Engineer: The target is a TlpA family protein disulfide reductase from Micrococcales, possibly just one domain of it.

Target sequence: MTTDHPGKVVVVNVWASWCGPCRKEAPDLAAASRDTAKTARFVGLNIRDDREAAQAFTRAFKTPYPSIFDPEGKQLVKFSGQLSTTAIPTTLVIDRAGRSAARITGPVDRDTLAALITDTANGK

Starting minibinder, 77 residues: DEDETMFDSEEVDRIMDARIDAFEEYKKSGGSDEEAFRAIFADLRELAKKEDNPYTRELAEILLALMRLRVNRARRQ

This is the structural model for those sequences.
């Protein structure tokens, strides 16, 4: 039994179901999430979307991690400028100490993201 | 199996705001950051047990990391 903090890298992905590049990257995000499950957790931040459309997206792409439904961007603004409502998709990588380590605007690919996560987990 | 993979922003706000307040109170009592985060993670884990949701441990880890980010940003100086 562990009660310690998770010590995980956290990846925040800002997305919307109507966003073409978000659809392009979805399989890569799912794969990177599985590749890095020992060291990282992923969470989607769904903005400017309809809940049913967003749910259809996660079913269609079999997204293996949860999302926060944030249609008005209320959670987004709490990242204090690290994330933008107009630059989607955007991926924010948070290190194990809770510091922003990387921000990627535009679609990501599986291997590049997995390598970044691994470097981040190792303190790079 | 048809578990919700989408969590409402307002519910996340309530969970996060209460825990940020608790963090501040814990720090006023002289506790270390790590002690405060450990206590808050335990609390998030207990909340997750009530929901019996397959993403609940994962969510607790995510929310803790987001809380660390917010605390770190508030202390930039």
């Amino acid at each position: 039994m562990t009660t310690d903090h998770p010590g995980k890298v956290v990846v925040v992905n800002v997305w919307a179901s109507w966003c073409g590049p978000c659809r392009k990257e979805a399989p890569d995000l799912a794969a990177a999430s599985r590749d890095t499950a020992k060291t990282a957790r992923f969470v989607g931040l769904n903005i400017r979307d309809d809940r049913e459309a967003a749910q259809a997206f996660t079913r269609a792409f079999k997204t293996p991690y949860p999302s926060i439904f944030d249609p008005e961007g209320k959670q987004l603004v709490k990242f204090s400028g690290q994330l933008s409502t107009t630059a989607i998709p955007t991926t924010l990588v948070i290190d194990r100490a809770g510091r922003s380590a990387a921000r990627i605007t535009g679609p990501v690919d599986r291997d590049t993201l997995a390598a970044l996560i691994t470097d981040t987990a190792n303190g790079k | 199996d048809e578990d919700e993979t989408m969590f409402d922003s307002e519910e996340v706000d309530r969970i996060m705001d209460a825990r940020i307040d608790a963090f501040e109170e814990y720090k006023k009592s002289g506790g270390s950051d790590e002690e405060a985060f450990r206590a808050i993670f335990a609390d998030l884990r207990e909340l997750a047990k009530k929901e019996d949701n397959p993403y609940t441990r994962e969510l607790a880890e995510i929310l803790l990391a987001l809380m660390r980010l917010r605390v770190n940003r508030a202390r930039r100086q």

What is the site like?

Analyst: The binder's short strand pairs with the target strand at S67 to F69, while its third helix covers target V10, V43, F79 and the loop around G98. All structures and effects here come from computer prediction, and none is measured.

Engineer: Each step changes the current lead, initially this starting design. Would T5Q with E34L hurt binding?

Analyst: Yes, it's predicted to hurt. Q5, in a binder loop, keeps its backbone hydrogen bond to target S67 and adds a bond to target T63's backbone. L34, in the second helix, newly touches target H5. These added contacts don't explain the decline.

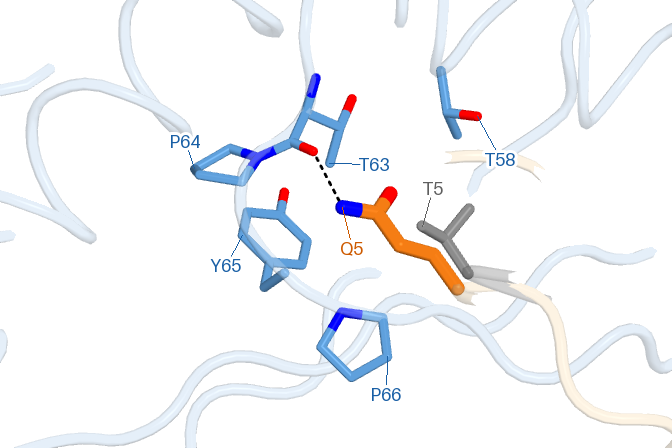
T5Q near target T63 and P66, with the old side chain gray, the new one orange and target residues blue. Throughout, dashed lines are the polar contacts of just the one model drawn; the text counts only contacts that most of the models share.

Engineer: Where does D8N with R68Y and R70A land relative to the current lead?

Analyst: Far below it in predicted binding. Neutral N8 loses the binder strand's salt bridge to target R51. In the third helix, Y68 touches more of the target, but A70 gives up target Q75 and K78. Either loss could contribute.

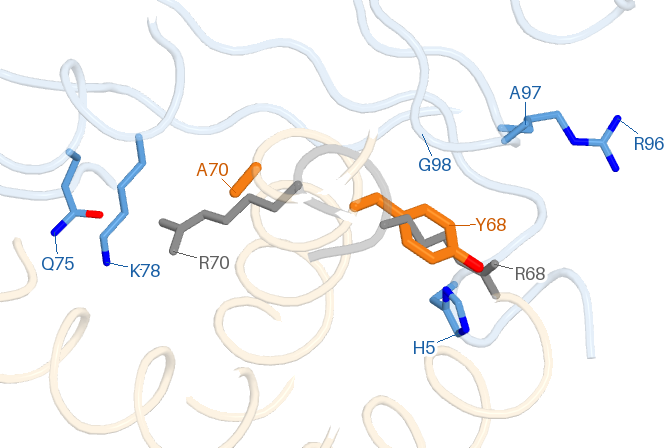
R68Y and R70A with target H5, Q75, K78 and G98.

Engineer: Would I62T with N72T bind less well?

Analyst: Yes, far less well, as modelled. Both are in the third helix. The smaller, polar T62 keeps target V43 but loses R41. T72 lacks the amide that probably lets N72 bond to the target backbone at A97 and G98.

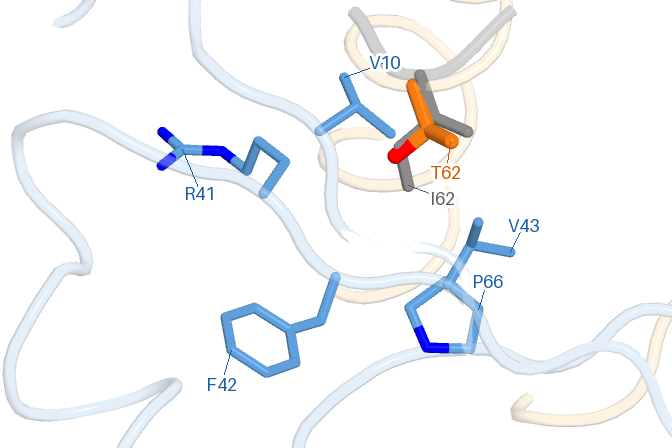
I62T beside target V10, R41 and V43.

Engineer: Would D8V with S9M hurt?

Analyst: Yes, a large drop is predicted. V8 cannot form the salt bridge to target R51. S9, at the start of the first helix, hydrogen-bonds to target F69, D70 and Q75, whereas M9 only grazes the target. Greasy side chains seem ill suited to this polar patch, though the two effects can't be separated.

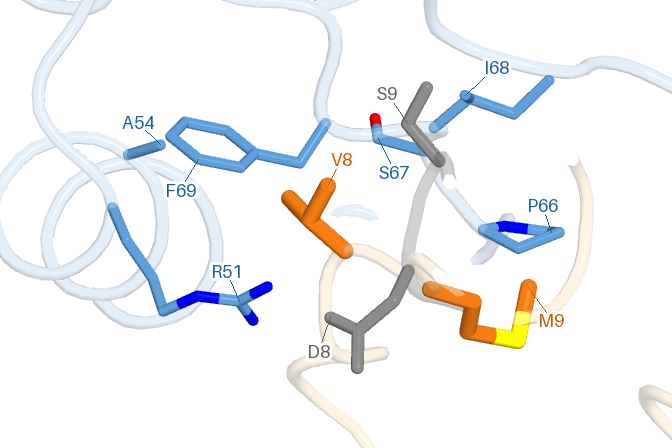
S9M and D8V near target R51, I68 and F69, with the old binder laid onto the new pose.

Engineer: Where does M6V land?

Analyst: Below the current lead, by prediction. From the binder strand, M6 rests against target N46, S67 and F69. V6 keeps F69 and gains target Q55 and a backbone bond to R51, but loses the other two. Methionine's longer reach probably fits better.

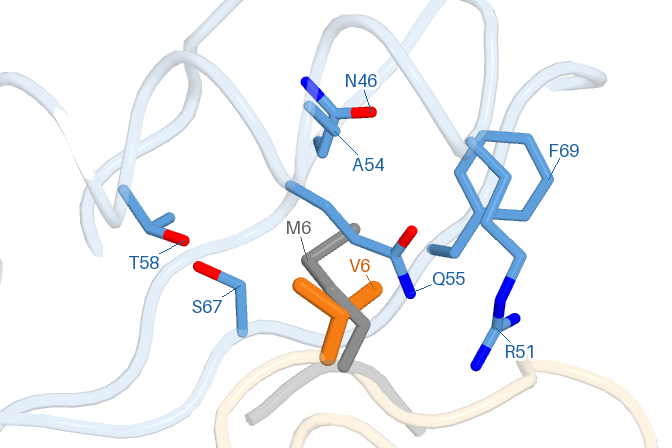
M6V among target N46, R51, Q55, S67 and F69.

Engineer: Would F7S with F41E bind less well?

Analyst: Yes, it's expected to bind far less well. Binder F7 lies against target P66 and makes backbone bonds to S67 and F69, all lost with serine. In the second helix, E41 loses the ring's contact with target T3 and D4. Nonpolar bulk may help seat the strand.

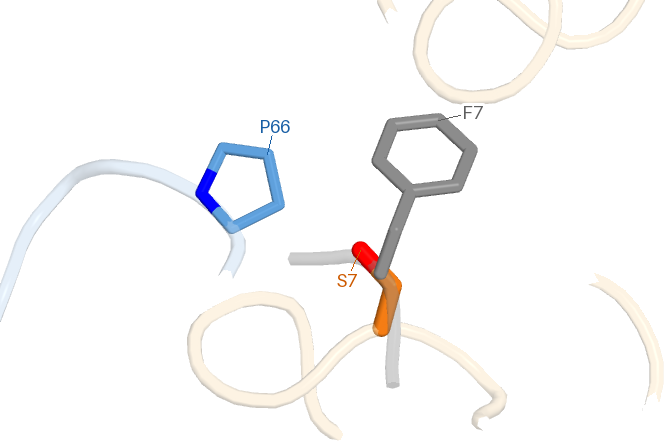
F7S near target P66, with the old binder laid onto the new pose.

Engineer: Would R68L hurt?

Analyst: Yes, it's predicted to. Arginine and leucine both touch target G98 from the third helix, so the contacts offer no explanation.

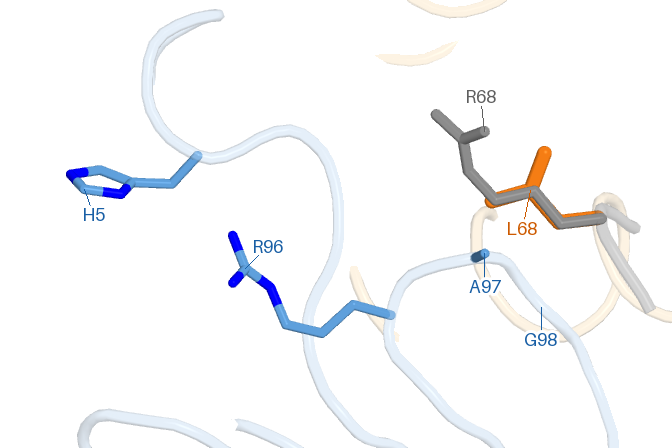
R68L beside target R96, A97 and G98.

Engineer: Where does I62L land?

Analyst: Below the current lead in the predictions. Like threonine, leucine keeps target V43 but loses R41, and neighbouring binder E61 also loses its salt bridge to R41. Isoleucine's shape seems to matter as well as its hydrophobicity.

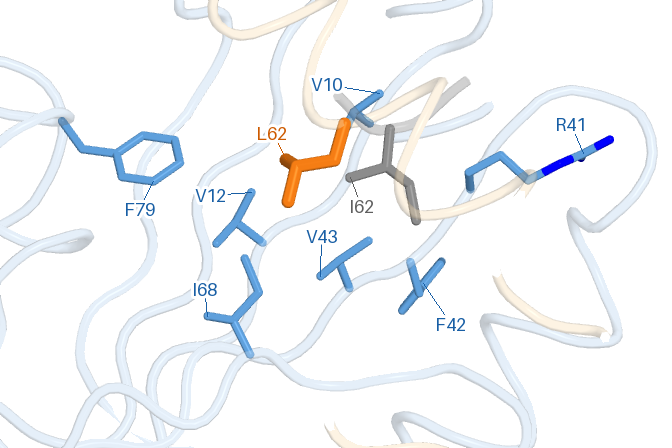
I62L facing target V10, R41 and V43.

Engineer: Would D8E with E34D and R73L bind less well?

Analyst: No, it's predicted to bind better, and becomes the current lead. E8 preserves the salt bridge to target R51, and position 34 has no lasting contact either way. Late in the third helix, L73 trades arginine's contacts with target S80 for packing against F79, keeping Q82. Leucine plausibly suits that aromatic ring, but no change is tested alone.

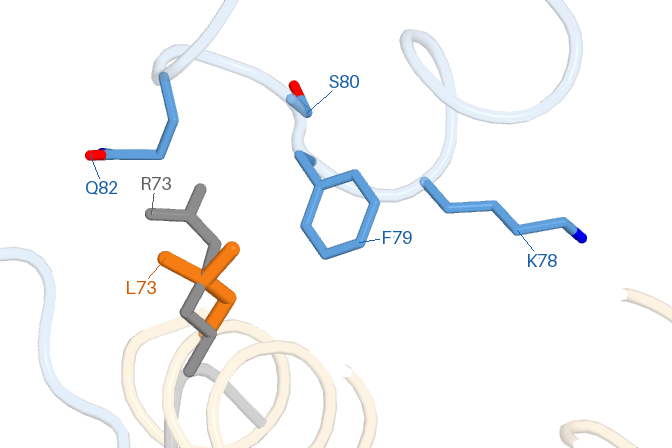
R73L near target F79, S80 and Q82.

Engineer: Would R45N with R68V hurt?

Analyst: Yes, the prediction says so. R45, in the second helix, only brushes target T3, so asparagine gives up little. V68 touches target G98 but loses the hydrogen bond R68 makes to target A97's backbone in the current lead. That may be the cost.

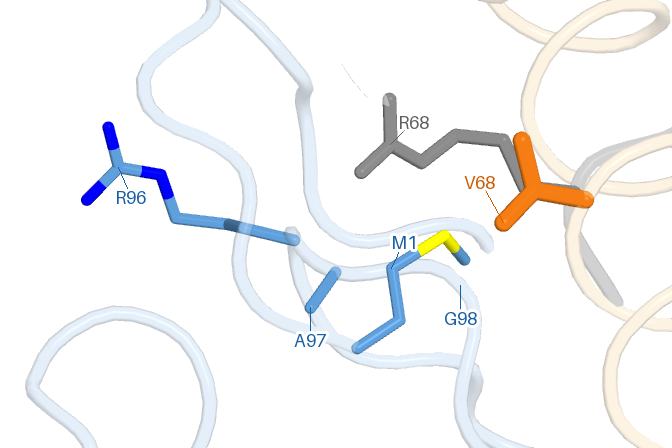
R68V beside target R96, A97 and G98.

Engineer: Where does D13F land?

Analyst: Above the current lead in predicted binding, so it carries forward. In the first helix, D13 has a hydrogen bond to target Q75 and a salt bridge to K78. F13 instead nestles against both, plus target I68 and F79. Covering that nonpolar surface apparently outweighs the lost polar bonds, including binder S9's to Q75.

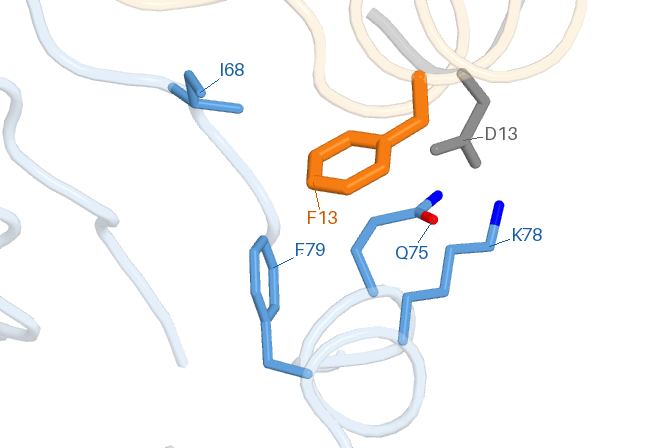
D13F among target I68, Q75, K78 and F79.

Engineer: Would F7Y with L64P and L73T bind less well?

Analyst: Yes, less well, as computed. Y7 keeps phenylalanine's contacts, but T73 loses target F79, S80 and Q82. Position 64 has no stable contact before or after, though proline could distort the third helix. Either may be responsible.

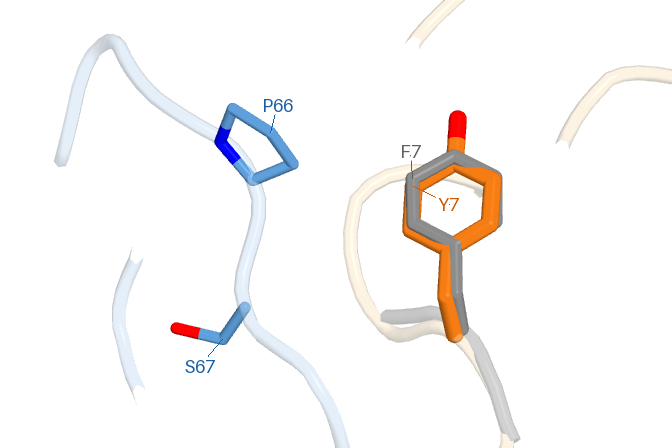
F7Y beside target P66 and S67.

Engineer: Would E10D with S32I and R70L hurt?

Analyst: Yes, it's expected to hurt. D10, in the first helix, gains bonds to target K74 and Q75, and loop position 32 stays off the interface. L70 removes a positive charge near target K78 but loses target F79. That lost packing may matter more than the relieved repulsion.

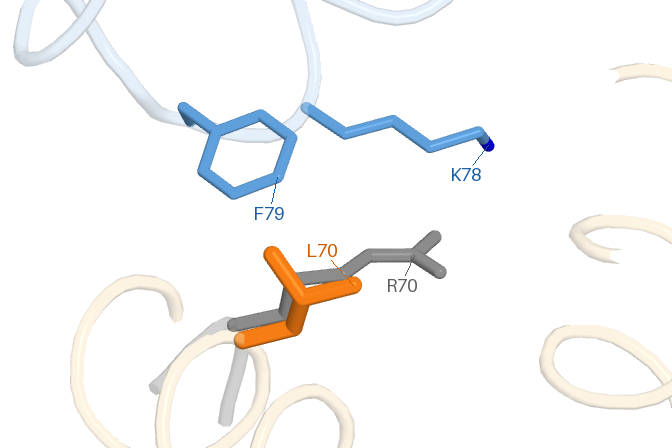
R70L near target K78 and F79.

Engineer: Where does F7I with E58N land?

Analyst: Above the current lead, by prediction, and it takes over. I7 keeps the strand pairing and target P66 while also reaching target I68. In the third helix, N58 still lies against target R41 and adds a hydrogen bond to it. Binder R45 and K49 also pick up target D4 and H5, respectively. Neither change can take sole credit.

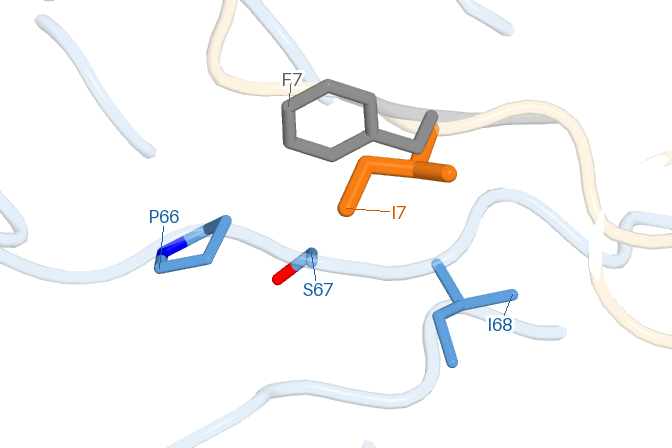
F7I with target P66, S67 and I68.

Engineer: Would F37Y bind less well?

Analyst: No, it's predicted to bind about as well, so the current lead stands. Neither ring makes lasting target contact from this spot in the second helix.

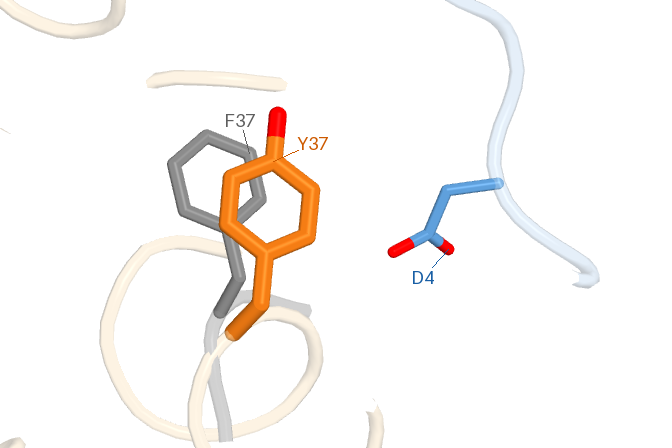
F37Y shown with target D4.

Engineer: Would M6V with F41Y hurt?

Analyst: Yes, a large loss is predicted. V6 again gives up target N46 and S67, while binder I7 loses target I68 and binder F13 loses target K78. Position 41 has no steady contact either way, so its share is unclear.

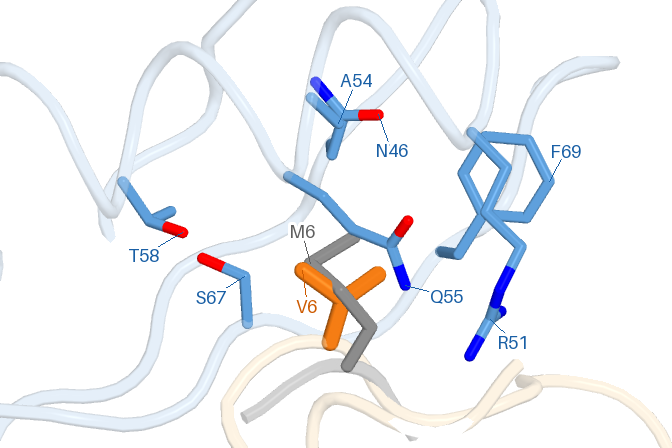
M6V with target N46, Q55, S67 and F69.

Engineer: Where does T5N land?

Analyst: On par in the predictions, and it isn't kept. Its bond to target S67 runs through the backbone, which asparagine supplies equally well. Binder I7 loses target I68 and binder R45 loses target D4, with little apparent cost.

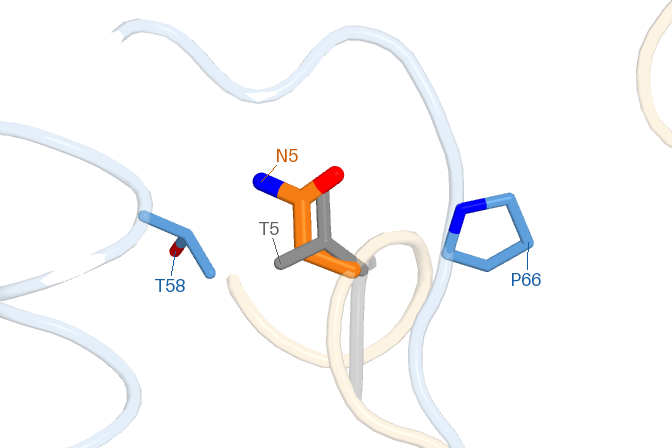
T5N near target T58 and P66.

Engineer: Which design is best overall?

Analyst: The one carrying F7I, D8E, D13F, E34D, E58N and R73L. It has a confidently modelled interface and is predicted to bind far better than the start.

Its sequence: DEDETMIESEEVFRIMDARIDAFEEYKKSGGSDDEAFRAIFADLRELAKKEDNPYTRNLAEILLALMRLRVNLARRQ

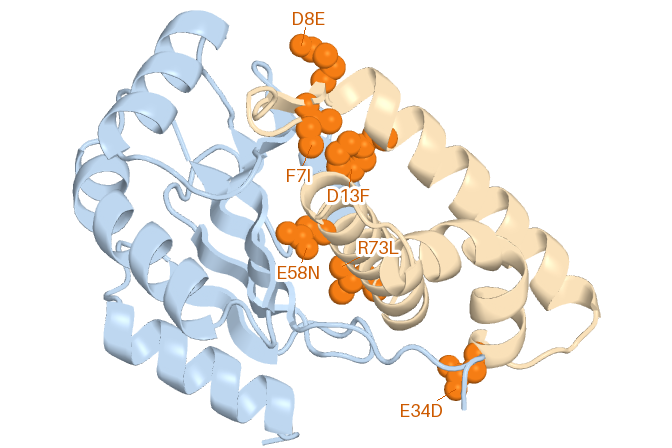
The final complex, with the target pale blue, the binder pale orange and side chains that differ from the start as orange spheres.

Engineer: So what does this target want from a binder?

Analyst: The predictions favor a strand paired with target S67 to F69, carrying methionine at 6 and a nonpolar residue such as isoleucine at 7. An acid at 8 meets target R51, and a small hydrogen-bonding serine at 9 meets target D70.

They also favor nonpolar packing around target F79, from binder F13, L66, L69 and L73, along with the long side chain of R70. Binder N58, E61 and I62 engage target R41, while binder R68, L69 and N72 hold the target loop at A97 and G98.

They disfavor valine at binder position 6 and leucine at 62 or 68, each of which lowers predicted binding on its own. Losing the acid at 8, replacing S9 or N72, putting serine at 7, shrinking R70 or placing proline in the third helix also looks risky, though that evidence comes from combined changes.